Engineer: The target is a co-chaperone DjlA N-terminal domain-containing protein from Hyphomicrobiales.

Target sequence: MLSVFRNFLAELTGGGTDKGFGEDDHRLAAAALLHHVVAVDGEVTESERQRLHDLLQNRYGLDADATEDLMRAAEKADDEAVDFYRFTSVLKTRLDEIDREQIVAMMWDLVYADGRLTEFEDNVIWRVADLLGVSGRARLRLKKIVQSGGNVVADIAPQES

Starting minibinder: SPMNEPLSPAETRELRSLFEQLFEKRGPTMSRYQKDMHASLAREIMAMDDPVEKRMIMVLMREAIAQ

Analyst: All structures and effects on binding here are computed predictions, not measurements.

Engineer: What does changing the binder's Leu22 to Trp, in helix 1, do?

Analyst: It underperforms in silico. Leu22 rests against the target's Leu9, whereas the mutant has no reliable placement. The bulky indole may not fit there.

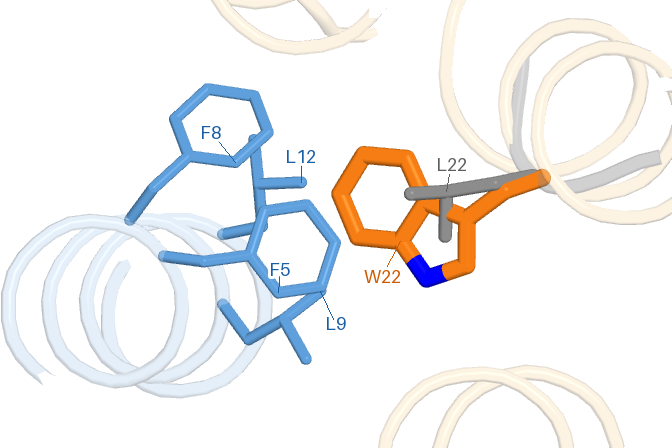
The binder's Leu22 to Trp, with the old side chain gray, the new one orange, and target Phe5, Phe8, Leu9 and Leu12 blue. Only one of the repeated predictions is pictured each time, with dashes for its possible hydrogen bonds; the discussion ignores those that don't recur across predictions.

Engineer: What about Arg26 to Lys in helix 1, with Tyr33 to Phe in helix 2?

Analyst: That mutant comes out about level. Arg26 only grazes the target's Leu12 and Thr13, while Lys26 settles against Leu12. Tyr33 has no steady partner, but in a shifted pose Phe33 meets target Asn58, Arg59, Gln102 and Val153, and makes a backbone hydrogen bond with Asn58. The added contacts bring no predicted advantage.

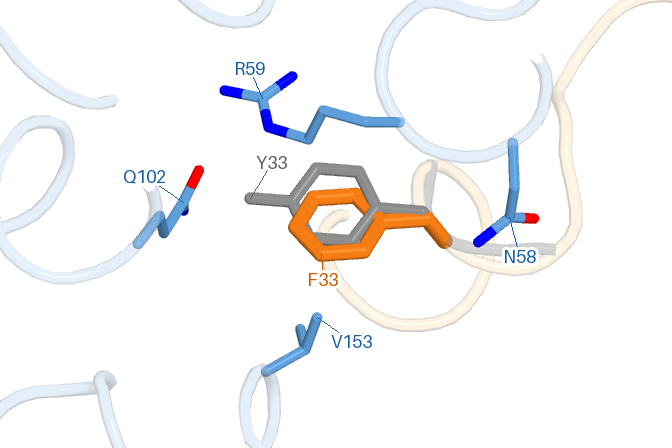
Tyr33 to Phe, with target Asn58, Arg59, Gln102 and Val153.

Engineer: And Ile57 to Tyr, in helix 3?

Analyst: In silico, it underperforms. Ile57 lies against the target's Phe5, and with tyrosine no dependable pose emerges. A larger ring with a polar tip probably suits this hydrophobic spot poorly.

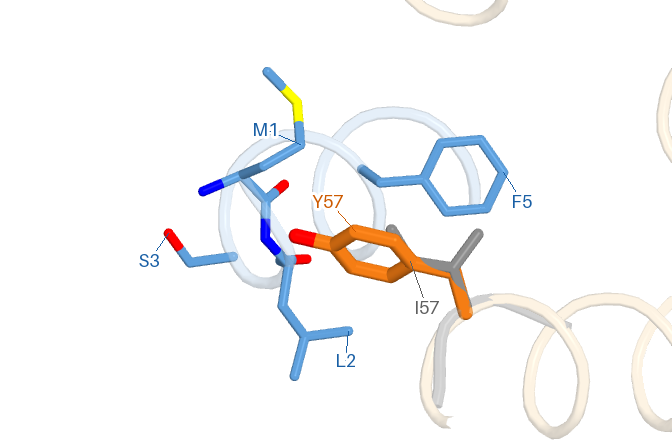
Ile57 to Tyr, with target Met1, Leu2, Ser3 and Phe5.

Engineer: Further along that helix, how does Ala64 to Ile fare?

Analyst: It roughly ties the running best. Either side chain touches the target's Leu9. The pose moves and the binder's Leu60 also reaches Leu9, so extra bulk seems tolerated but unrewarded.

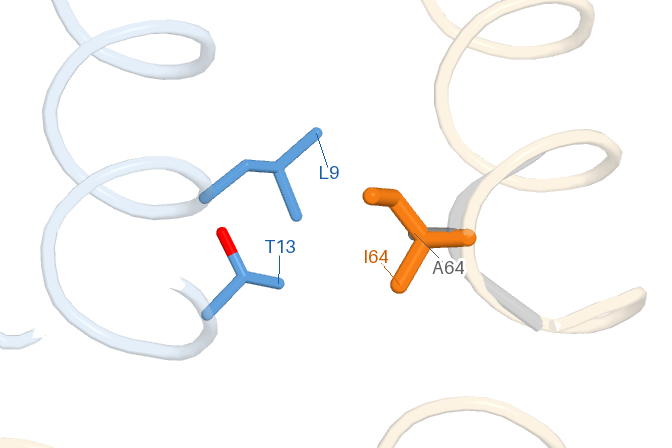
Ala64 to Ile, with target Leu9 and Thr13.

Engineer: What happens with Ser31 to Ala, in a loop, plus Glu53 to Lys in helix 3?

Analyst: The mutant underperforms in silico by a wide margin. Ser31 has no steady contact, while Glu53 touches the target's Leu2 and hydrogen-bonds to its backbone. The mutant has no trustworthy pose. Lysine cannot accept a hydrogen bond as glutamate can, which may matter, but neither change is isolated.

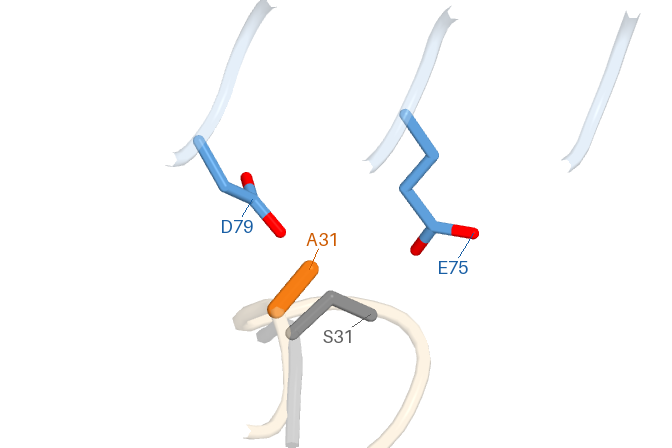
Ser31 to Ala, with target Glu75 and Asp79.

Engineer: How about Ile57 to Lys?

Analyst: It underperforms heavily in silico. Isoleucine's fit against the target's Phe5 gives way to an uncertain placement. Burying a charge there is probably costly, and together with the tyrosine result, this suggests a need for a compact, nonpolar side chain.

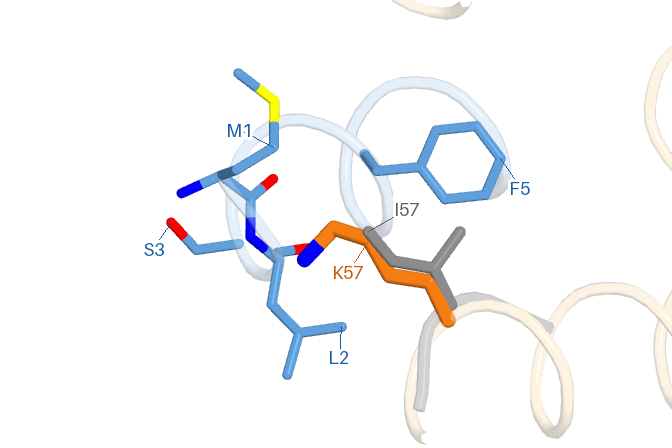
Ile57 to Lys, with target Met1, Leu2, Ser3 and Phe5.

Engineer: What does Arg26 to Tyr do?

Analyst: It outperforms in silico and becomes the running best, so Tyr26 carries forward. The pose shifts, and arginine's glancing touch on the target's Leu12 and Thr13 becomes real packing against both. A flat ring plausibly covers that surface better than a flexible, charged chain.

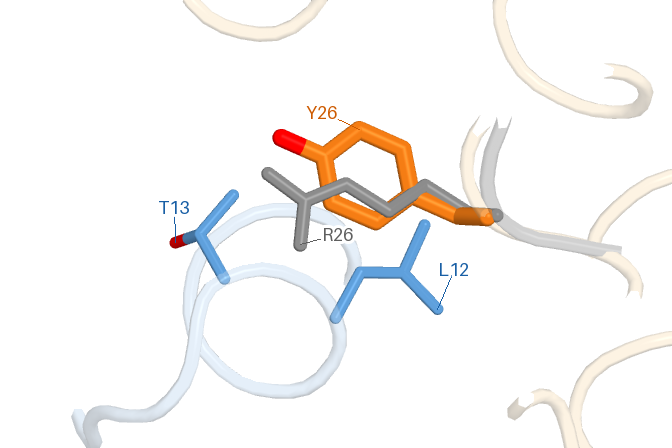
Arg26 to Tyr, with target Leu12 and Thr13.

Engineer: On that design, what about Met61 to Ile in helix 3?

Analyst: There is little difference. Both nonpolar side chains sit against the target's Phe5, so branching appears acceptable here.

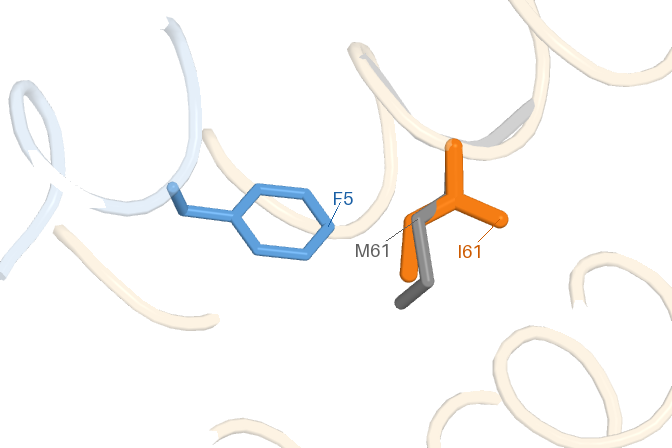
Met61 to Ile, with target Phe5.

Engineer: And Tyr33 to Gln together with Ile45 to Arg, both in helix 2?

Analyst: This pair underperforms in silico. Tyr33 now brushes the target's Asp99, but Gln33 finds no steady partner. Ile45 nestles against target Met1 and Phe5, whereas Arg45 hydrogen-bonds to Met1's backbone. As the pose shifts, the binder's Glu44 and Met48 leave Met1, and Ala64 leaves Leu9. Lost hydrophobic packing could explain it, though the changes cannot be separated.

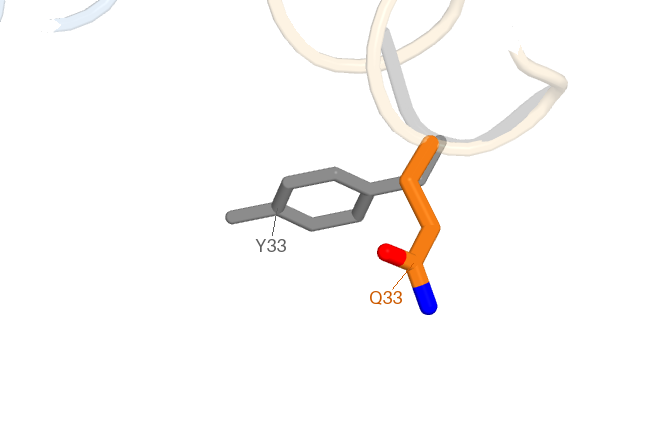
The binder's Tyr33 to Gln, with no target residue near enough to draw.

Engineer: How does Met56 to Leu, in helix 3, compare?

Analyst: It about matches the running best. Leucine takes over methionine's contact with the target's Leu2, apparently offering a similar greasy surface.

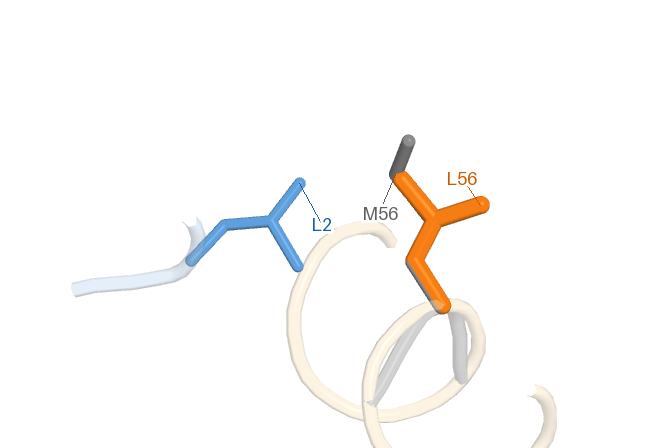
Met56 to Leu, with target Leu2.

Engineer: What comes of Ile45 to Met?

Analyst: The mutant underperforms in silico. Isoleucine engages the target's Met1 and Phe5, but methionine only skims Phe5, and the binder's Ala64 loses Leu9. Being hydrophobic seems insufficient here, and isoleucine's branched shape may matter.

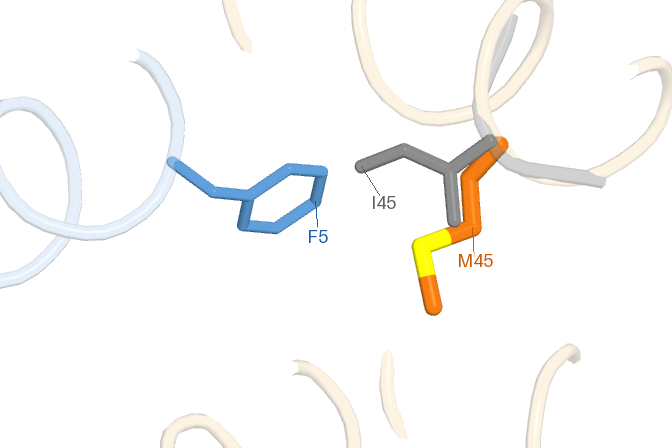
Ile45 to Met, with target Phe5.

Engineer: What about Ser31 to Gly, with Glu44 to Asp in helix 2?

Analyst: The result is essentially unchanged. Ser31's faint contact with the target's Arg59 becomes an equally faint one between Gly31 and target Gly61. The shorter Asp44 hardly reaches target Met1, which Glu44 leans on, suggesting that this contact matters little.

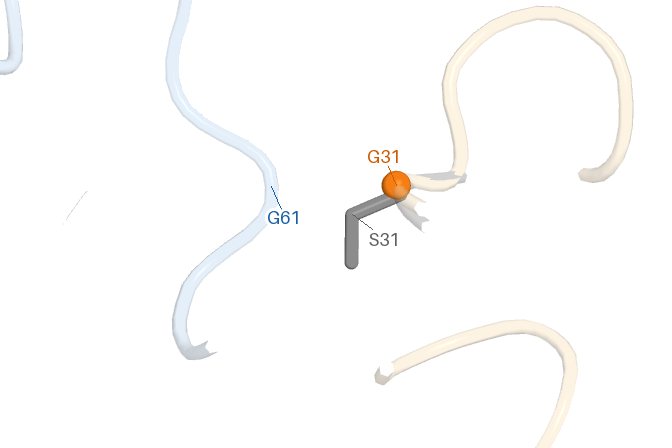
Ser31 to Gly, with target Gly61.

Engineer: And Leu41 to Gln, in the same helix?

Analyst: In silico, that change underperforms. Both residues contact the target's Phe5 and Phe8, and in the shifted pose the binder's Gln34 also reaches Phe8. The contacts alone don't explain the decline, but a polar amide is probably a poor partner for those rings.

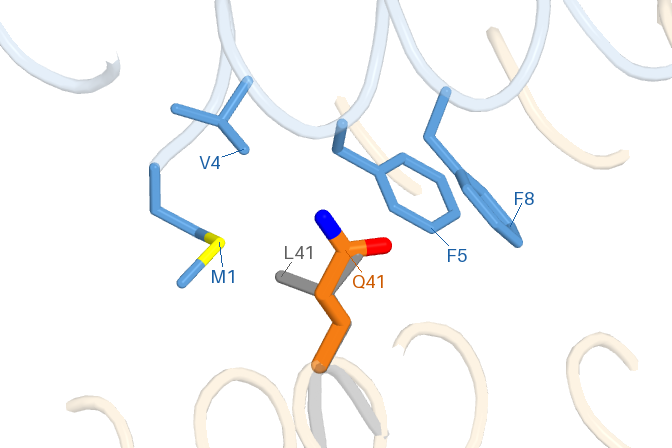
Leu41 to Gln, with target Met1, Val4, Phe5 and Phe8.

Engineer: How do Phe23 to Tyr, in helix 1, and Glu44 to Lys do together?

Analyst: They finish about even with the running best. Neither ring at position 23 touches the target steadily. Lys44 leans on target Met1 as glutamate does, so the sign of that charge appears unimportant.

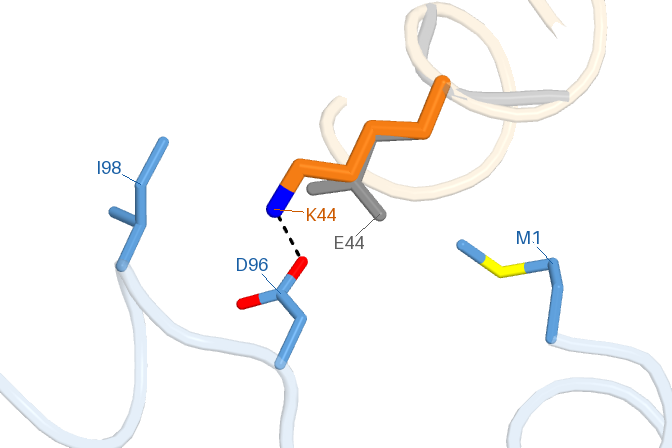
Glu44 to Lys, with target Met1, Asp96 and Ile98.

Engineer: What does Met61 to Leu give?

Analyst: It is roughly a draw. Like methionine and isoleucine, leucine contacts the target's Phe5, so this position seems to accept various medium-sized hydrophobic shapes.

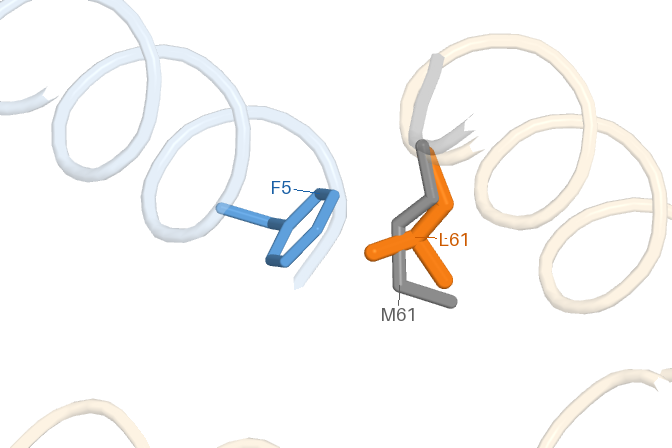
Met61 to Leu, with target Phe5.

Engineer: What about Met37 to Arg with His38 to Tyr, in helix 2?

Analyst: This mutant outperforms in silico by a large margin, and both changes join the running best. Both positions keep their contact with the target's Phe8. Arg37 also reaches target Ile98 and forms salt bridges with Asp96 and Asp99.

Elsewhere, the binder's Ser31 gains a hydrogen bond to the backbone of target Arg59, and Tyr33 hydrogen-bonds to Asp99 and rests on Gln102, while Leu22 loses a contact with Leu12. Arginine plausibly suits this site because its stem covers nonpolar surface while its tip meets the acids. Tyr38 offers Phe8 a larger ring, however, so neither change can take sole credit.

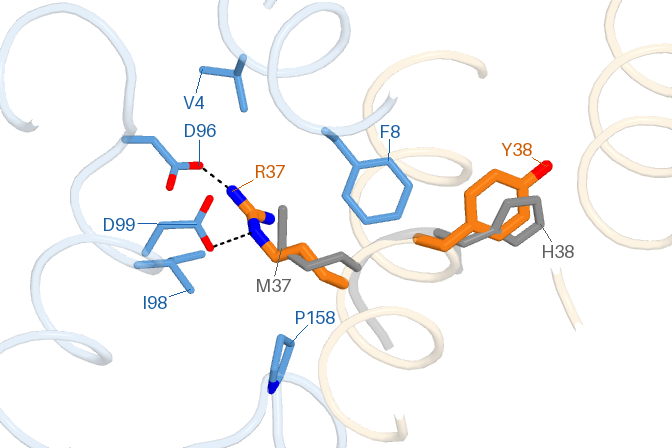
Met37 to Arg and His38 to Tyr, with target Phe8, Asp96, Ile98 and Asp99.

Engineer: And Leu41 to Val, with Leu60 to Ala in helix 3?

Analyst: The combination underperforms in silico. Leu41 now spans the target's Met1, Phe5 and Phe8, but valine keeps only Phe5. Leu60 lies against target Leu2 and Arg6, while alanine merely grazes Leu9. Both shorter side chains probably leave gaps, though their separate costs are unknown.

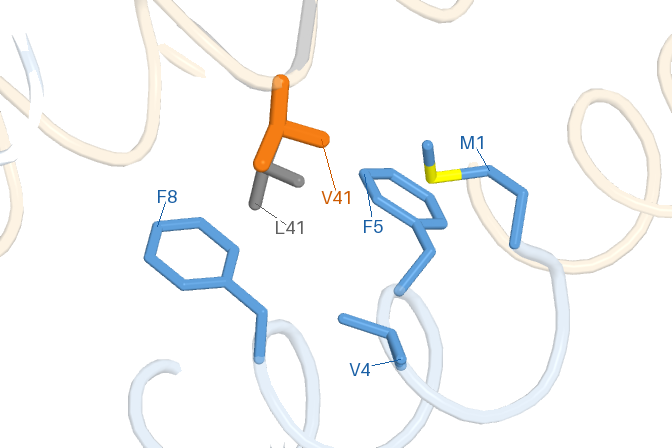
Leu41 to Val, with target Met1, Val4, Phe5 and Phe8.

Engineer: Which design is best overall?

Analyst: The one carrying Arg26 to Tyr, Met37 to Arg and His38 to Tyr. It far outperforms the start in silico, with a confidently predicted interface.

Its sequence: SPMNEPLSPAETRELRSLFEQLFEKYGPTMSRYQKDRYASLAREIMAMDDPVEKRMIMVLMREAIAQ

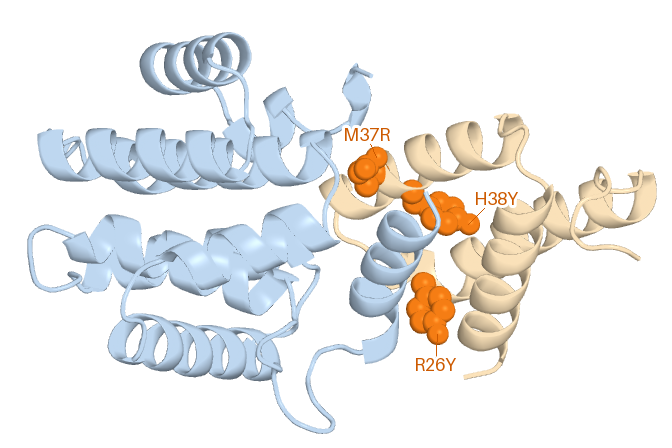
The final complex, with the target pale blue, the binder pale orange, and the side chains that differ from the start as orange spheres.

Engineer: What does this target want from a binder?

Analyst: The predictions favor close hydrophobic cover of the target's Met1, Leu2, Phe5, Phe8, Leu9 and Leu12. On the binder, that means aliphatic side chains of the right size at Leu22, Leu41, Ile45 and Ile57, with Tyr26's ring over target Leu12 and Thr13. They also favor Arg37 and Tyr38 together against target Phe8, with arginine's positive charge reaching Asp96 and Asp99. On less direct evidence, Glu53 is worth keeping for its hydrogen bonds to the target's backbone, and Leu60 for its reach. Binder positions 44, 56, 61 and 64 tolerate the alternatives tried.

The predictions argue against large rings at binder positions 22 and 57, methionine at 45, shortening 41 and 60 together, and polar or charged groups in the hydrophobic packing around the target's Phe5.